The target is a homolog of stage 0 sporulation protein A from Bacillota, and the sequence used here may be a single domain of it. The site of interest spans a helix, the loop and strand that follow it, and the end of the chain. The binder is a nanobody, numbered sequentially rather than by an antibody scheme. Every complex described is a model, and every binding outcome is a prediction drawn from such models.

Target sequence: MNINEMTVLICDDSMFARKKLSMSISGFGVKAVYEAADGEEAVSKYKEFKPDVVFMDIIMPKVTGIEALKQIIAEDPDAKVIMASSVGTQSHLKDALKSGAVDFLQKPIADNDALNVLENVAKGVL

Starting nanobody: QVKLEESGGGSVQTGGSLRLTCAASGRTDSVNTVGWFRQAPGKEREFVSGIILIVDLTGYADSVKGRFTISRDNAKNTVDLQMNSLKPEDTAIYYCAARNFFSIKYPAGSFAYWGQGTQVTVSS

Here is the predicted structure of the unmutated complex.
Amino acid sequence: MNINEMTVLICDDSMFARKKLSMSISGFGVKAVYEAADGEEAVSKYKEFKPDVVFMDIIMPKVTGIEALKQIIAEDPDAKVIMASSVGTQSHLKDALKSGAVDFLQKPIADNDALNVLENVAKGVL
Amino acid sequence: QVKLEESGGGSVQTGGSLRLTCAASGRTDSVNTVGWFRQAPGKEREFVSGIILIVDLTGYADSVKGRFTISRDNAKNTVDLQMNSLKPEDTAIYYCAARNFFSIKYPAGSFAYWGQGTQVTVSS
């Protein structure tokens, strides 16, 4: 698929981080960008929109990013969820990967790292 | 940009052991996941074992679980596959593969870099 056919969900409780990434992703020319400010909203919007890619912060209120990931994967085993974290501990990374995340990025997410993820999903590599 | 080289293959009797080594060179900072695959004559290439390097998170095919162990050597920049209790059905060409992302799913098509393969033969 082409990047201009892709839909993306961005899940982060920091409005600044979420809007910054949303602007970058929109600038790459994707079809649509959806946003969630907590894990409960992330699950709800995944179910409604079935985005091609999810960027998911690990720490969020109500439902955590890892719990949201588990719920999304339980419903859609083929979901492409990339976890994002400013926390680099091995336990968080290991939990996310064991729960079915397809990649991990350190916050703040650089534009070229986000673009590389989208390209890899579009190529079918992820 | 990443070169992978397998070593340690050979012939062994049933019940024996071999240790395969995958050495990476070049842009090794882009190697985040290493997998071992194998292909027997007339069969499709199949997943054997994988490791996600940053967290040492390992995975195994059911057919090798409990007999094979994947590990890394940070000092040598190698990934090893210790193969114990070998059976004739383990006979195959074994390939090392690498990619830059972290999924615990190991489809062969997700791997960008491949070694040349090393033959393992297990005799009755």

Each design is compared with the parent sequence, meaning the best one so far. The starting nanobody has no reliable placement on the target, so we cannot say what its residues touch.

The first design, S103D, replaces a small polar serine in the binder's CDR3 with an acidic residue. Predicted binding to the target stays level. The placement remains uncertain, and the parent sequence is kept.

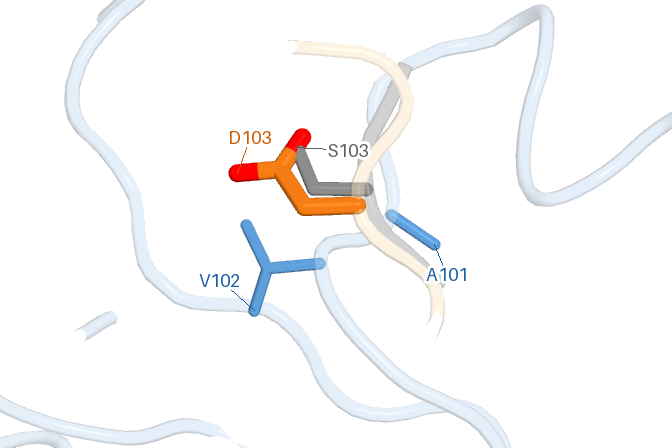
Binder mutation S103D near target A101 and V102, with the old side chain in gray, the new one in orange and target residues in blue. Here and below, any dashes link polar atoms that lie close in one sampled model; a bond that most other predictions lack is treated as absent in the text.

V55R exchanges a compact hydrophobic residue in CDR2 for a long, positively charged one. The prediction is that it weakens binding. There are no dependable contacts to explain why, though the position may prefer a small nonpolar side chain.

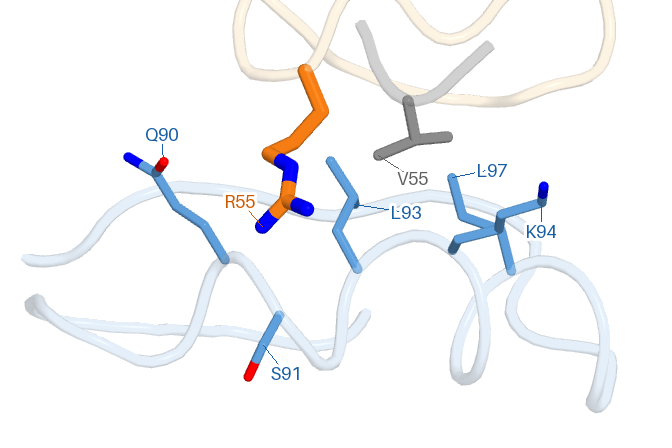
Binder mutation V55R with target Q90, S91, L93, K94 and L97.

Also in CDR2, L57Q trades leucine for a polar residue of similar size. Here, modeled binding gets worse. The complex is still poorly defined, so the idea that this position needs hydrophobic character is only an inference.

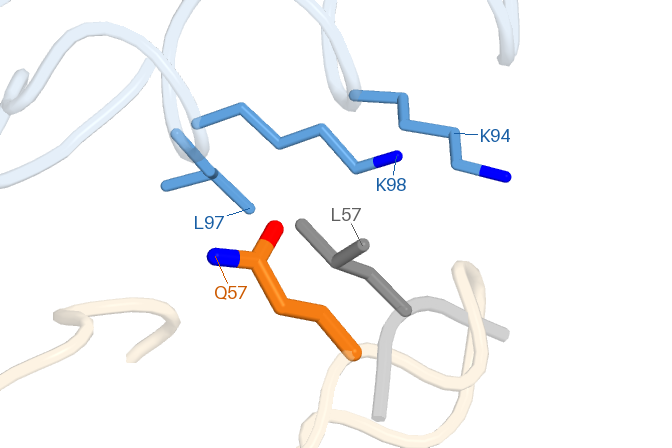
Binder mutation L57Q with target K94, L97 and K98.

V55L/L57I/F101Y/S110N reshapes two aliphatic residues in CDR2 and, in CDR3, adds a hydroxyl to a ring and swaps serine for an amide. The computed call is unfavorable. Even conservative mutations can be costly together, and with no settled placement we cannot tell which matters.

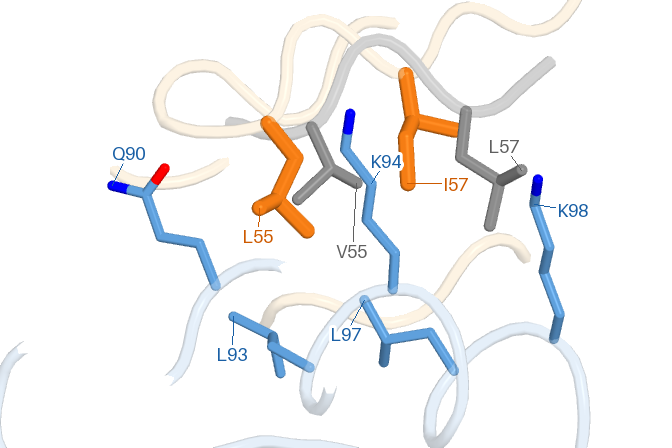
Binder mutations V55L and L57I with target Q90, L93, K94, L97 and K98.

F102I replaces an aromatic ring in CDR3 with a branched side chain that is still hydrophobic and fairly bulky. Binding is predicted to hold level, and the nanobody remains unsettled. The ring does not appear essential, but the parent sequence stays as it is.

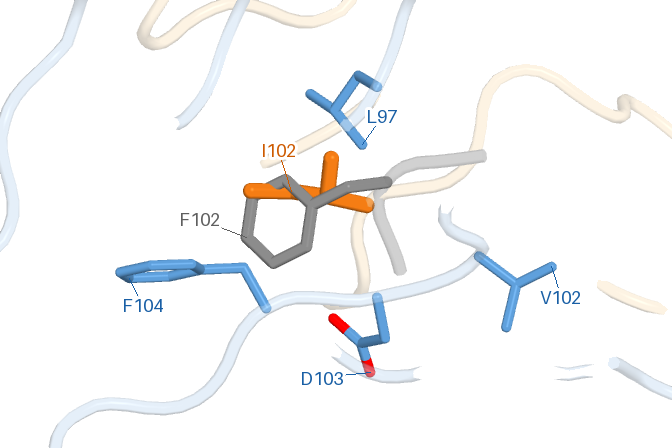
Binder mutation F102I with target L97, V102, D103 and F104.

I54P/L57E/I104M/S110T puts a proline and an acid in place of two hydrophobic CDR2 residues, with milder changes in CDR3. The expectation from modeling is weaker binding. No clear interface emerges. Losing L57 could contribute, as L57Q suggests, but so could the proline's restriction of the backbone.

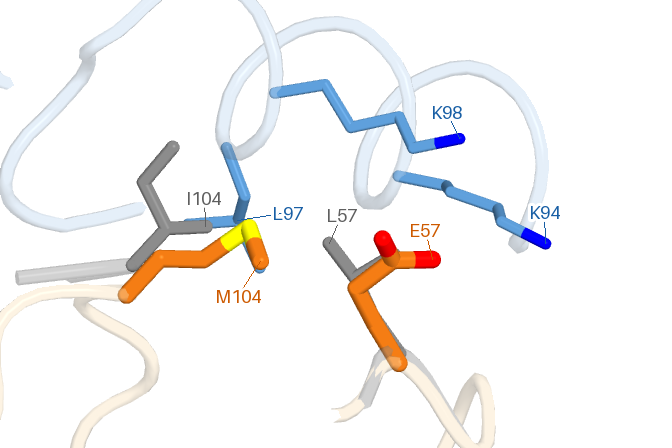
Binder mutations L57E and I104M with target K94, L97 and K98.

V55L/F101R/F102V/S103R enlarges the CDR2 valine, removes both CDR3 phenylalanines and brings in two positive charges. With this set, predicted binding gets worse. The loop becomes much less hydrophobic, but the models are too uncertain to establish that as the cause.

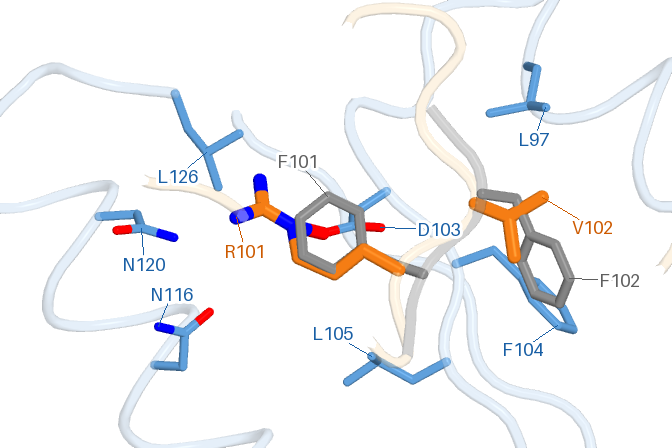
Binder mutations F101R and F102V, with the old binder overlaid on the new pose, near target L97, D103, F104, L105, N116, N120 and L126.

V55L/L57F/F101E/F102V puts larger hydrophobic residues in CDR2, and an acid and a valine in place of the CDR3 rings. Its computed effect is unfavorable, again without a trustworthy placement. All three designs containing V55L have now fared worse, though each carries other mutations that could be responsible.

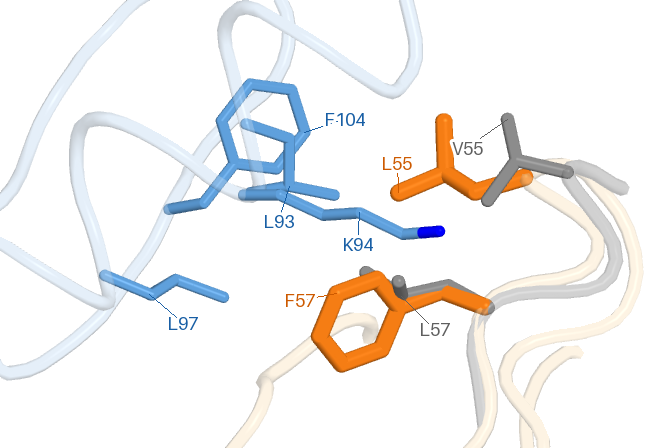
Binder mutations V55L and L57F, with the old binder overlaid on the new pose, near target L93, K94, L97 and F104.

A108E introduces a negative charge at an alanine further along CDR3. Modeled binding stays about level, and the placement is no clearer. The position seems to tolerate a larger, charged side chain, perhaps because it faces solvent.

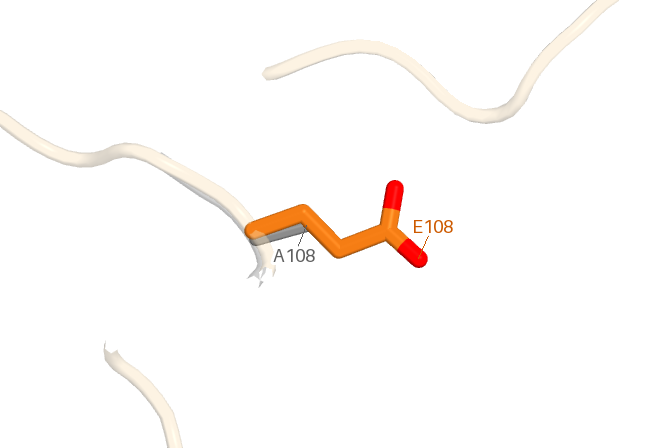
Binder mutation A108E, with the old binder overlaid on the new pose and no target residue close enough to draw.

S110Y replaces a small CDR3 serine with a large aromatic residue. The forecast is that it weakens binding. No firm contacts account for this. The two earlier designs that enlarge this residue also fare worse, so space may be limited, although neither isolates the mutation.

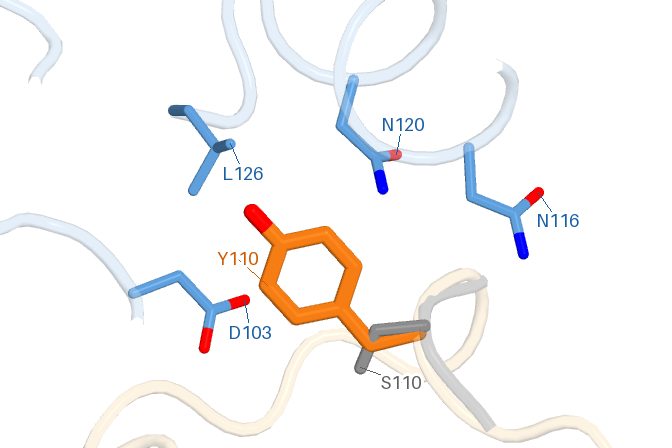
Binder mutation S110Y, with the old binder overlaid on the new pose, near target D103, N116, N120 and L126.

F101M exchanges a rigid CDR3 ring for a flexible hydrophobic chain. In this case, predicted binding stays about where it was, with the complex still unresolved. Hydrophobic character may matter more here than the ring itself. The starting nanobody remains the parent sequence.

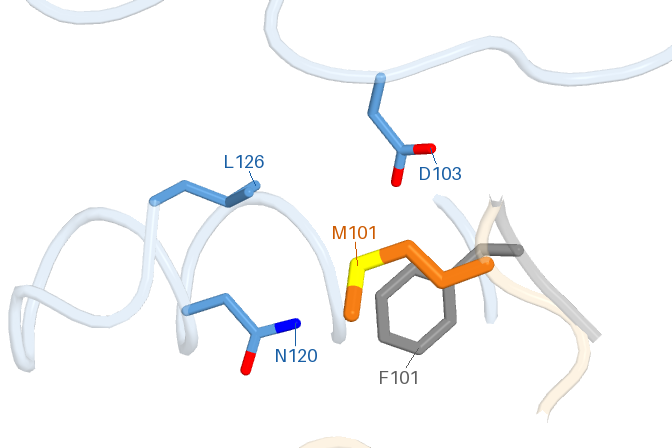
Binder mutation F101M, with the old binder overlaid on the new pose, near target D103, N120 and L126.

N32K moves to CDR1, replacing a neutral asparagine with a long, basic lysine. The computed verdict is favorable, and this design becomes the parent sequence. The model now allows contacts to be read, but K32 itself makes no consistent one with the target, so they do not explain the gain. A loose attraction to acidic target residues is one possibility.

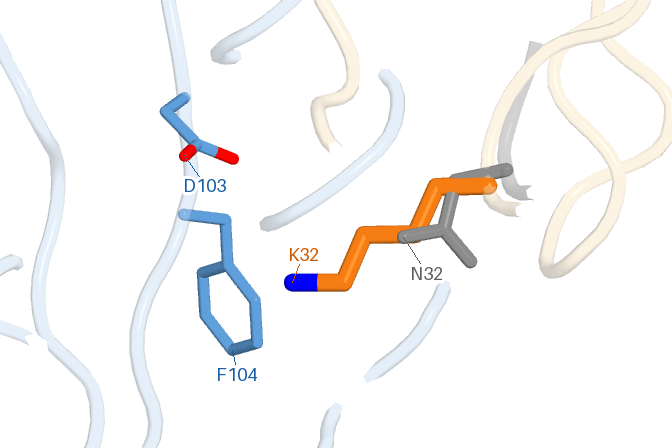
Binder mutation N32K with target D103 and F104.

In this parent sequence, binder F102 rests against target L97 and F104, and F102A cuts its side chain back to a methyl group. Predicted binding rises sharply. The alanine still touches both residues, and its backbone now forms a hydrogen bond to target D103. Elsewhere, binder K32 gains a salt bridge with target D103 and a hydrogen bond to the backbone of target F104, while binder I54 comes to lie against that same phenylalanine.

The likely reason is that the ring held the nanobody away from the surface, and removing it lets polar partners meet. Isoleucine may have been too bulky to do the same, although it was tested without K32, as were the valine variants. A residue that touches the target can still be an obstacle. F102A is carried forward with N32K.

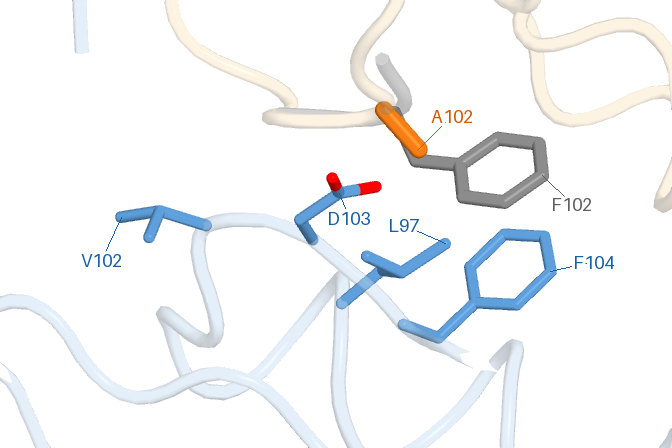
Binder mutation F102A with target L97, V102, D103 and F104.

I54R/S103G/I104Y/A108P alters one position in CDR2 and three in CDR3. Beforehand, binder I54 contacts target F104, binder S103 touches target V102 and shares a backbone hydrogen bond with it, and binder I104 lies against target L97 and K98. Binder A108 has no persistent contact. The prediction is that the set strengthens binding, and all four mutations enter the parent sequence.

Binder R54 keeps the contact with target F104 and adds a hydrogen bond to target Q106, a combination that suits arginine's long stem and polar tip. Binder G103 retains the backbone bond but gives up the other contact with target V102. Binder Y104 covers the same residues as the isoleucine, and P108 stays clear of the target. Binder V55 gains contact with target K94, while binder A102 loses target L97. The new hydrogen bond is a plausible contributor, but no mutation can be credited alone.

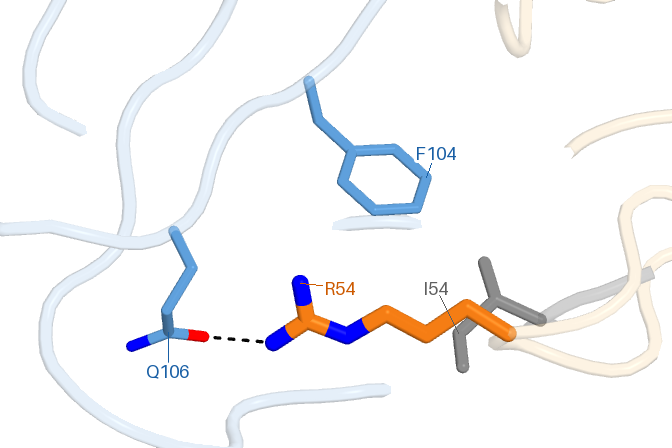
Binder mutation I54R with target F104 and Q106.

I52L/R54S/L57T/G103D changes three CDR2 residues and the CDR3 glycine. In the parent sequence, binder I52 leans on target L97, R54 engages target F104 and Q106, and L57 spans target K94, L97 and K98. Binder G103 makes the backbone bond to target V102. With these mutations, modeled binding gets much worse.

Binder L52 only grazes target L97. Binder S54 still touches target F104 but loses the bond to Q106, and binder T57 keeps only target K94, which binder V55 no longer contacts. Binder D103 preserves the backbone bond and adds contact with target V102. Since aspartate at this position was neutral earlier, the loss more likely comes from CDR2's thinner coverage of the helix and its missing hydrogen bond. The design is set aside.

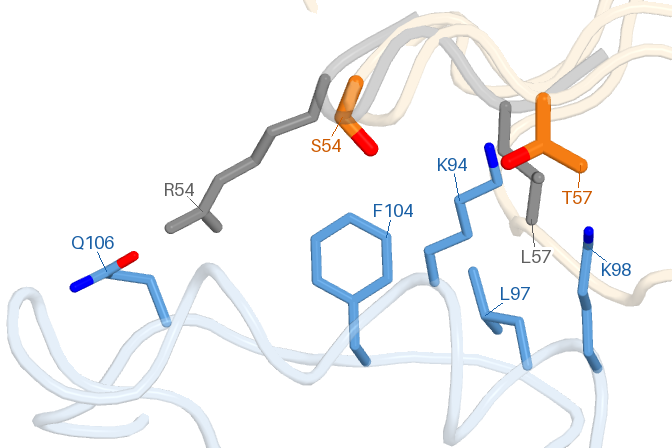
Binder mutations R54S and L57T with target K94, L97, K98, F104 and Q106.

G103R places a long, basic side chain on the binder glycine, whose only contact is its backbone bond with target V102. The computed call is neutral. The bond survives, the arginine adds contact with target V102, and binder A102 regains target L97. However, the new positive charge sits close to target K80, and repulsion may offset the extra packing. The parent sequence is retained.

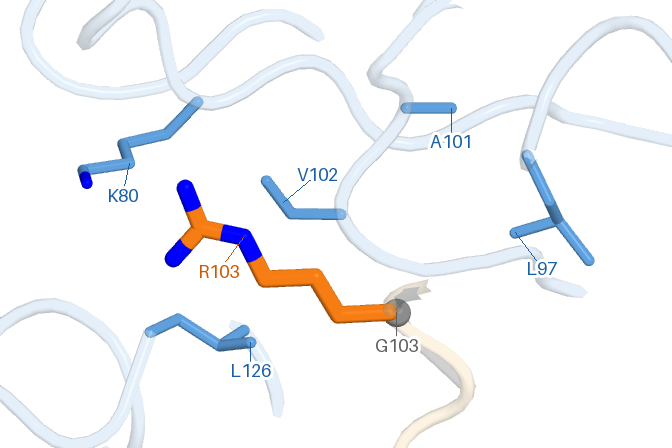
Binder mutation G103R with target K80, L97, A101, V102 and L126.

The best design overall is N32K/I54R/F102A/S103G/I104Y/A108P. It is predicted to bind far better than the starting nanobody, and its interface is modeled with confidence.

Final nanobody: QVKLEESGGGSVQTGGSLRLTCAASGRTDSVKTVGWFRQAPGKEREFVSGIILRVDLTGYADSVKGRFTISRDNAKNTVDLQMNSLKPEDTAIYYCAARNFAGYKYPPGSFAYWGQGTQVTVSS

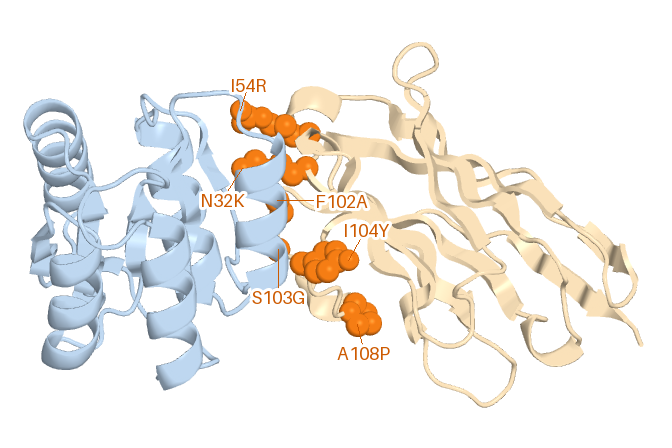
The final complex, with the target in pale blue, the binder in pale orange and side chains that differ from the start as orange spheres.

On this target, the predictions favor hydrophobic coverage of the helix around L97. Binder I52 meets target L97, binder V55 meets target Q90, L93 and K94, binder L57 meets target K94, L97 and K98, and binder Y104 meets target L97 and K98. The target's lysines offer nonpolar stems as well as charges, which probably explains why these side chains suit them. Toward the end of the target chain, binder F101 supplies another hydrophobic contact, with target D103, V125 and L126, and binder N100 hydrogen bonds to target N120.

Along the target's loop and strand, the models favor a close approach with well-placed polar groups. That means a lysine at binder position 32 for target D103 and the F104 backbone, and a small residue at binder position 102. Arginine at binder position 54 fits by reaching both target F104 and Q106, though its benefit is never isolated. Binder position 103 works through its backbone and accepts varied side chains. The predictions argue against bulk at binder positions 102 and 110, a long positive residue at 55, a polar residue at 57, and combinations that strip CDR2 of its contacts with the helix.